Client: How does a binder grip a surface where a run of arginines sits beside a greasy, aromatic patch? My target is an Arm DNA-binding domain-containing protein from Burkholderiales.

Its sequence: MGQLNELLIKAAQPRNTEYLLADGEGLYLRVRPTAKVWVYRYKREGKEAKLSLGHYPALSLAAARKKSRAEAEKLASGADPRLARREDRERERVSRLSTFELTARAWHAQAWKDRQWSAGYAKKVMRHLELHVFRSGAP

My starting minibinder: SDREVAMYKILLPVVKEALKSAKREYLEGGDDFFYEKYENPITEKDVKRAIVERAFDDVEEVIPEEMKPALRKMKKLFLSALQ

In silico complex, binder last:
């Protein structure tokens, strides 16, 4: 049984700096000047870690408890909740790069057709995209 | 201009993908970015504004310098549509 209830959560007033209210089992309500956010705190390999779960009141106390238990189950099975989220973010970043390249190539193909470029000119335009547009994000 | 229209056509799918990602990040509790950079969203309009700002920052991070002015013009259009 957790320590928080709707009355305590609604009564929590903002302060100059953020503070935490514990519910138990690693679940905390982070009270910020303009928002209340559910956070799962845990230890892995002797180090403290935190993972945001969602905003109160959109994410209810009951839903936050369910989410924190799911993250605790991941941790118990050997997964690192923070690592999975970081990998998702990096995958999304790579996806944005791939989408950008794909749309530029699609534009080139359509412009080739619409403008009736010669094969030589079309190759020149694509070479410029590869050298100056696609490569600007490369190491 | 034809060049500017081409840039918008290239950027729009990337912007749409980034908006989806930014919305998901906010729903998952967000990072400090949403609360420190986007004036601590309080209203639904503030939340929508923060999501747009985050998405455009994410796109700007991966596109070349030559396309950034076009992206910034798109951002102004998206933000004005929230009014």
């Amino acid at each position: 049984m957790g320590q928080l209830n709707e009355l305590l959560i609604k009564a929590a007033q903002p302060r100059n700096t953020e503070y935490l209210l514990a519910d138990g089992e690693g679940l905390y309500l982070r009270v910020r000047p303009t928002a209340k956010v559910w956070v799962y705190r845990y230890k892995r390999e002797g180090k403290e870690a935190k993972l945001s779960l969602g905003h109160y009141p959109a994410l209810s106390l009951a839903a936050a408890r369910k989410k924190s238990r799911a993250e605790a189950e991941k941790l118990a099975s050997g997964a690192d909740p923070r690592l999975a989220r970081r990998e998702d973010r990096e995958r999304e970043r790579v996806s944005r790069l791939s989408t950008f390249e794909l749309t530029a190539r699609a534009w080139h193909a359509q412009a080739w057709k619409d403008r009736q470029w010669s094969a030589g000119y079309a190759k020149k335009v694509m070479r410029h995209l590869e050298l100056h547009v696609f490569r600007s994000g490369a190491p | 201009s034809d060049r500017e229209v081409a840039m918008y056509k290239i950027l729009l799918p990337v912007v749409k993908e980034a908006l989806k990602s930014a919305k998901r990040e906010y729903l998952e509790g967000g990072d400090d970015f949403f609360y420190e950079k986007y004036e601590n969203p309080i209203t639904e309009k503030d939340v929508k504004r923060a999501i747009v700002e985050r998405a455009f920052d994410d796109v700007e991070e991966v596109i070349p310098e030559e396309m950034k002015p076009a992206l910034r013009k798109m951002k102004k259009l998206f933000l004005s549509a929230l009014q």

Consultant: The charges need polar partners, while the patch needs nonpolar cover. Binder helix 1 runs along the target helix bearing R89, R96, F100 and W107, and the loop after it reaches the target strands around R32 and H55. Every structure and outcome here is computed, not measured.

Client: What does L11M/D58T do?

Consultant: Predicted binding is greatly reduced. Binder L11, in helix 1, grazes target F100, and D58, in helix 2, rests against target R96. Threonine removes a negative charge beside that arginine, but the variant has no reliable pose, and neither substitution can be singled out.

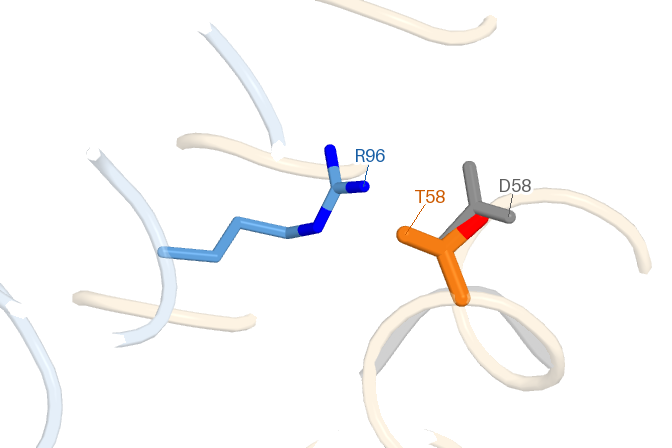
D58T near target R96, overlaid on the earlier pose, with the old side chain gray, the new orange and target residues blue. Only one of the repeated predictions is pictured each time, with dashes for its possible hydrogen bonds; some don't hold up in repeat predictions, and the text doesn't count them.

Client: And V62F/M67I?

Consultant: It ranks worse. Binder V62, in helix 2, lies against target R93 and L97, while M67, in helix 3, covers target F100. A bulky ring or a branched side chain may fit poorly, though the new contacts are uncertain.

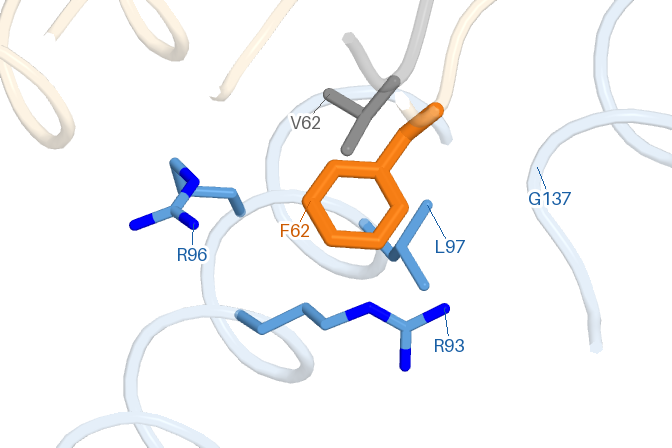
V62F with target R93, R96 and L97.

Client: What about E28I/I42M?

Consultant: The pair is predicted to impair binding severely. Binder E28, ending helix 1, makes a salt bridge with target R85 and a backbone hydrogen bond with G54; loop residue I42 leans on target T34. Isoleucine cannot keep the salt bridge, a plausible cost, although no dependable pose emerges.

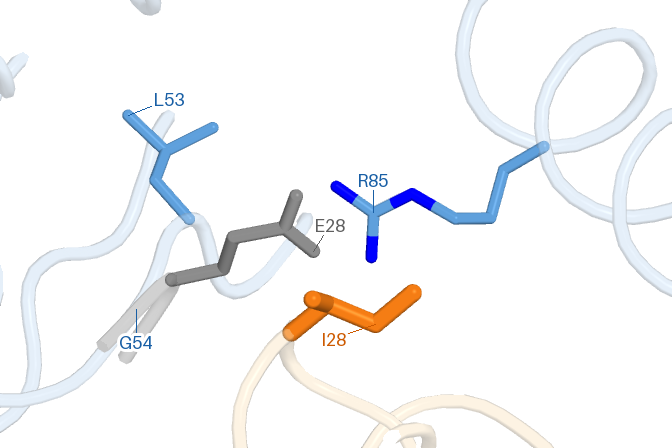
E28I with target L53, G54 and R85.

Client: How does I10S/N40E fare?

Consultant: It ranks far worse. Binder I10, in helix 1, nestles among target F100, T103, A104 and W107, whereas loop residue N40 only brushes target T34. Losing the nonpolar bulk is the likelier cause, but the substitutions come together and the geometry is unresolved.

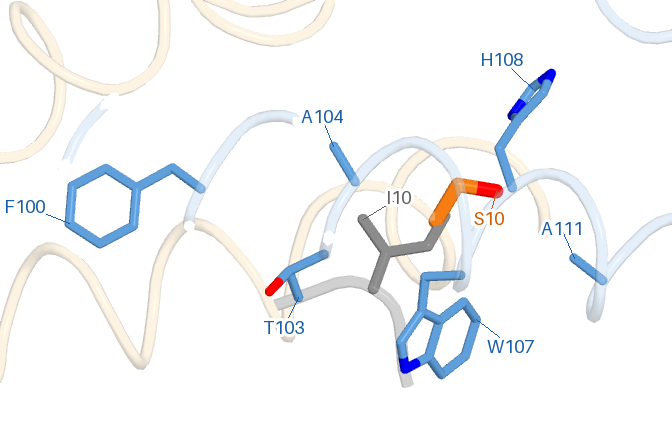
I10S with target F100, T103, A104 and W107.

Client: What about L11Q alone?

Consultant: Predicted binding is weaker, with no trustworthy pose. The leucine's slight contact with target F100 hardly explains that. A polar amide may suit the aromatic patch poorly, or disturb the binder's own packing.

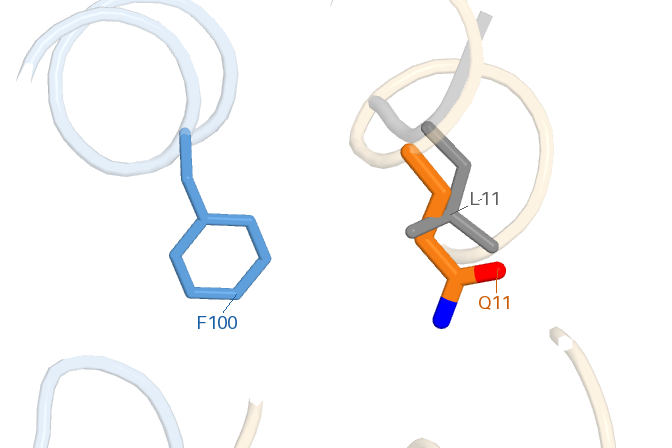
L11Q beside target F100.

Client: And E17L?

Consultant: It is predicted to be harmful. Binder E17, midway along helix 1, hydrogen-bonds to target S95, T99 and the R96 backbone. The variant's placement is uncertain, but a leucine side chain cannot make those bonds, which probably accounts for the loss.

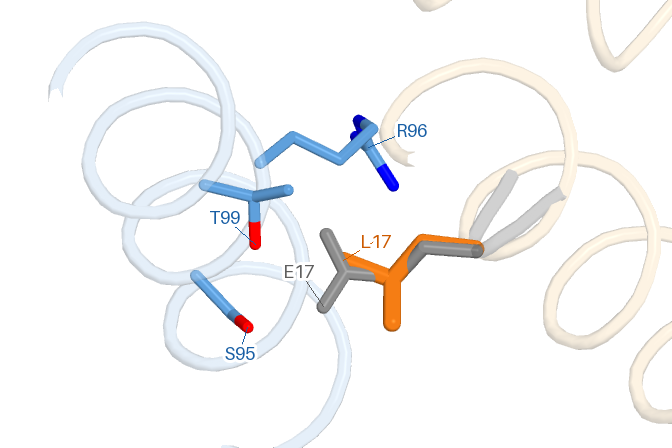
E17L overlaid on the earlier pose, with target S95, R96 and T99.

Client: What happens with D2K/D58S?

Consultant: Predicted binding is improved, making this the current lead. Binder D2, in helix 1, skims target R115; K2 has no steady contact, and S58 only grazes target R96. Elsewhere, binder E28 gains a salt bridge to target R89, E25 settles against R89, and V62 against R96. That adjusted fit may help, but neither substitution earns separate credit.

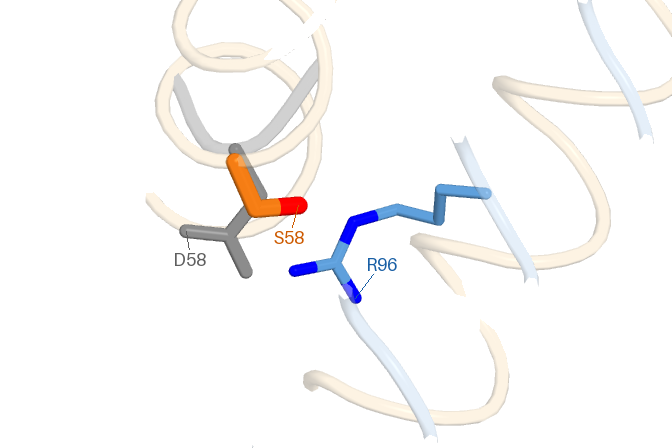
D58S beside target R96.

Client: From there, R24A/G29A?

Consultant: Predicted binding is much weaker, and the pose doubtful. Alanine removes the salt bridge from binder R24, in helix 1, to target E92. Binder G29 lies in the loop close to target V37, S52, G54 and H55, where even a methyl group might crowd. Either could be responsible.

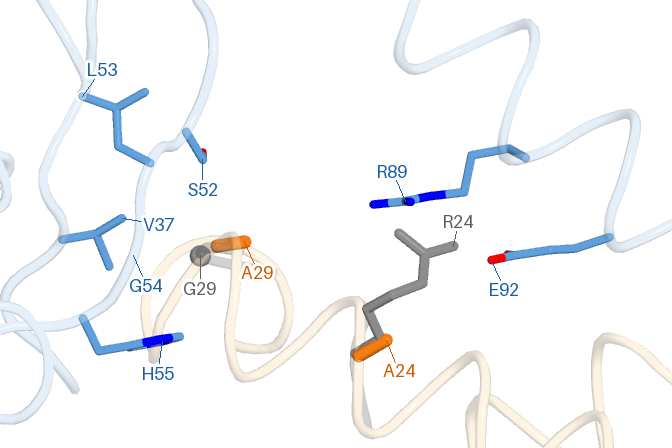
R24A/G29A overlaid on the earlier pose, with target V37, G54, H55 and E92.

Client: What does N40R do?

Consultant: It ranks far worse than the current lead. The asparagine lightly touches target P33 and T34, the arginine only T34. Binder E28 also stops packing against target R85, and binder Y35 against target A35. These modest changes do not readily explain so large a drop.

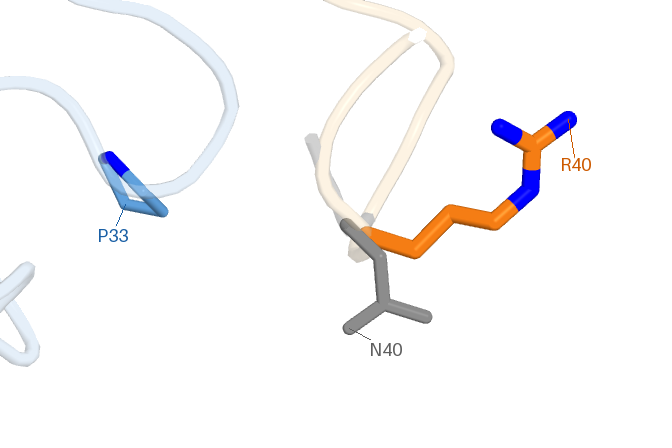
N40R beside target P33.

Client: And L11Y/P41Y?

Consultant: Predicted binding is sharply reduced. In the current lead, binder L11 sits against target F100, and loop residue P41 skirts target P33 and T34. Two large rings could crowd the interface, and losing proline could loosen the loop, but no reliable pose settles it.

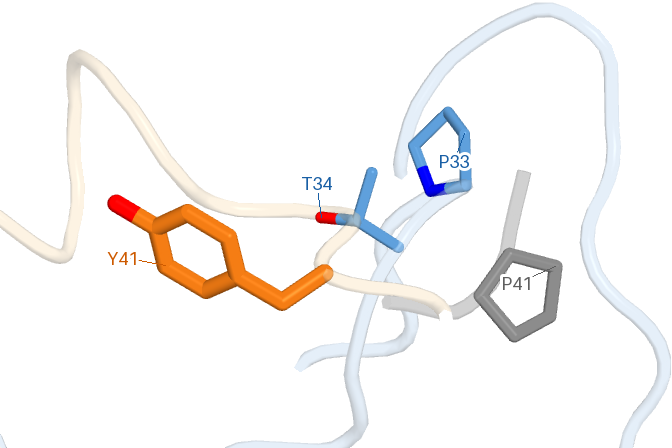
P41Y overlaid on the earlier pose, with target P33 and T34.

Client: How about S21W?

Consultant: It is predicted to be very harmful. Binder S21, in helix 1, just reaches target E92 and R96. Tryptophan is probably too large for this charged spot, though its placement is unknown.

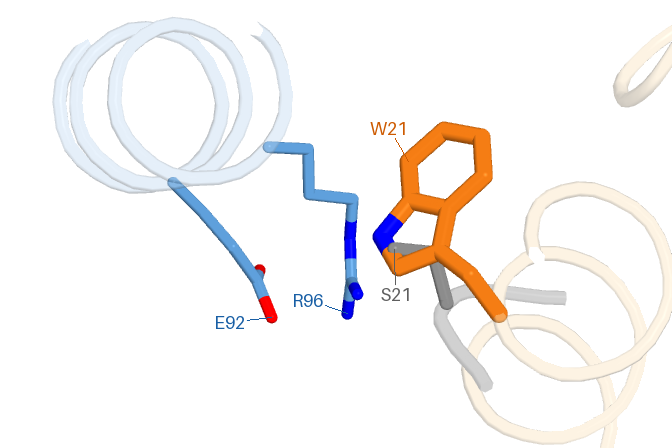
S21W with target E92 and R96.

Client: What comes of E28S?

Consultant: Predicted binding is weaker. Serine keeps the backbone bond to target G54 but loses the one to L53, along with the salt bridges to R85 and R89. Binder R54 now approaches target R89, bringing like charges together, and binder D32 loses its bridge to target R32. As with isoleucine, the missing carboxylate seems costly.

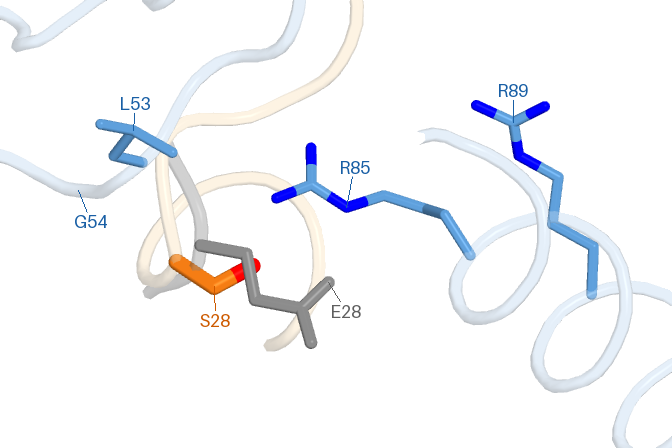
E28S with target L53, G54, R85 and R89.

Client: And L11K/I63F?

Consultant: The variant ranks far worse and cannot be placed with confidence. Binder L11 and loop residue I63 both rest on target F100. Lysine brings charge to a nonpolar patch and phenylalanine adds bulk, so either may disrupt it.

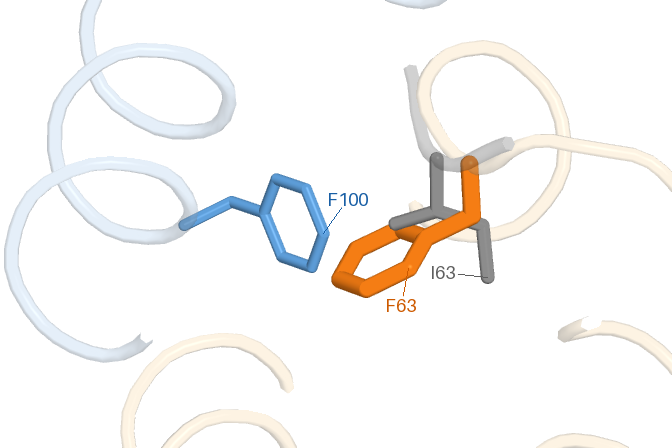
I63F overlaid on the earlier pose, beside target F100.

Client: What does V62D do?

Consultant: It is predicted to improve binding and becomes the current lead. Valine only packs against target R93, R96 and L97. Aspartate keeps the L97 contact, forms a salt bridge with R93 and makes a backbone hydrogen bond to target S136. Binder S21 also gains a hydrogen bond to target E92, while I63 leaves F100. Pairing the arginine's charge, which neither valine nor phenylalanine can do, is the likely benefit.

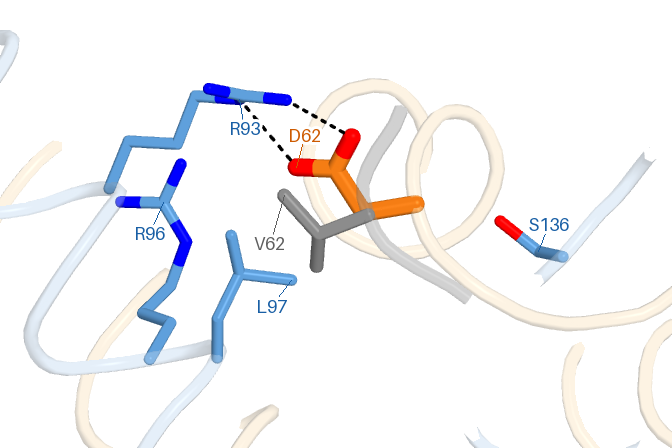
V62D with target R93, R96, L97 and S136.

Client: What about I10S by itself?

Consultant: Predicted binding is greatly reduced, so this substitution is damaging even without N40E. No convincing pose remains, but serine is presumably too small and polar to cover target F100, T103, A104 and W107 as isoleucine does.

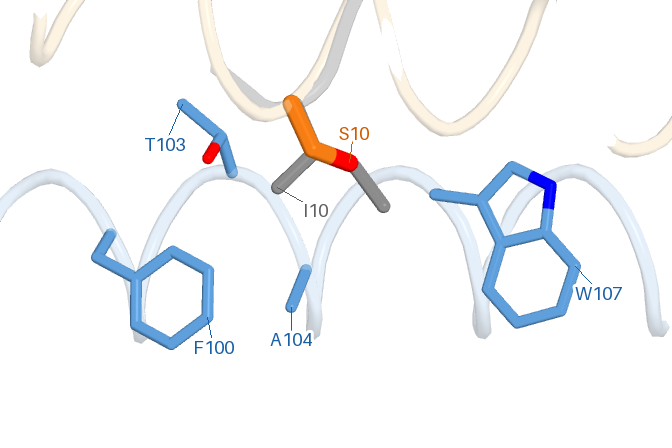
I10S overlaid on the earlier pose, with target F100, T103, A104 and W107.

Client: And E17L/A18D?

Consultant: It ranks far worse, with uncertain geometry. Leucine again forfeits the hydrogen bonds to target S95, T99 and R96. Binder A18, in helix 1, is only just within reach of R96, and an acid there does not rescue the design.

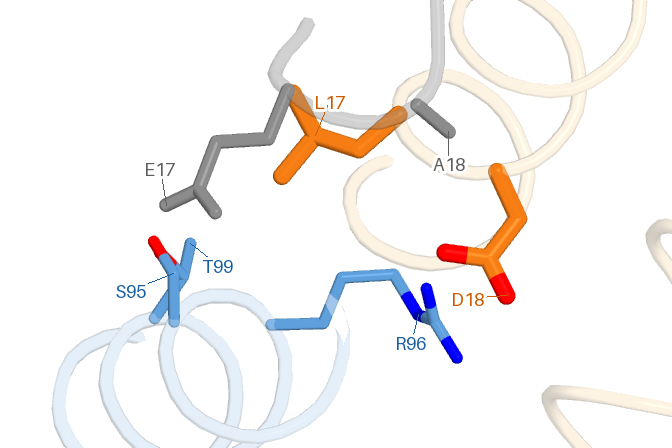
E17L/A18D with target S95, R96 and T99.

Client: How does N40R/S58D fare?

Consultant: Predicted binding is stronger, and both substitutions are kept. Binder R40 brushes target P33 and T34, where asparagine brushes only T34; D58, like serine, just grazes target R96. These contacts do not explain the gain. N40R alone ranks far worse in the earlier lead, so its effect may depend on the acids at binder positions 58 and 62.

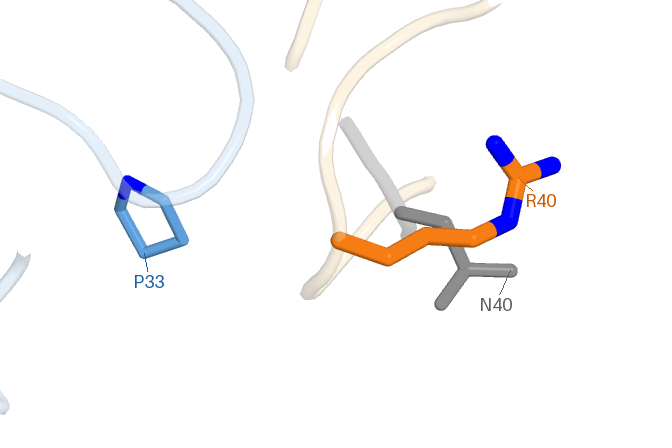
N40R next to target P33.

Client: Which design is best overall?

Consultant: That one. It carries D2K/N40R/V62D, with position 58 back to aspartate, ranks far better than the start and has a confidently predicted interface.

Its sequence: SKREVAMYKILLPVVKEALKSAKREYLEGGDDFFYEKYERPITEKDVKRAIVERAFDDVEEDIPEEMKPALRKMKKLFLSALQ

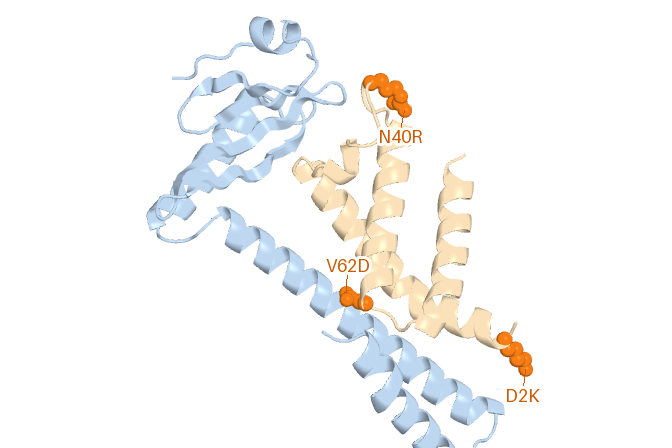
The final complex, with the target pale blue, the binder pale orange and side chains differing from the start as orange spheres.

Client: So what does this target want?

Consultant: The predictions favor nonpolar cover for target F100 and W107, centered on binder I10 and supported by A6, L11, V14, P64 and M67. Along the polar stretch they favor matched partners: binder E17 for target S95 and T99, R24 for D88 and E92, E25 for R89, E28 for R85, and D62 for R93. In the loop, binder D32 pairs with target R30 and R32, and Y35 bonds to H55, though neither is varied here.

They disfavor polar replacements at binder positions 10 and 11, a bulky ring at 21, and removing the carboxylate at 17 or 28. Lightly contacting positions such as 40 are best judged together with the rest of the sequence.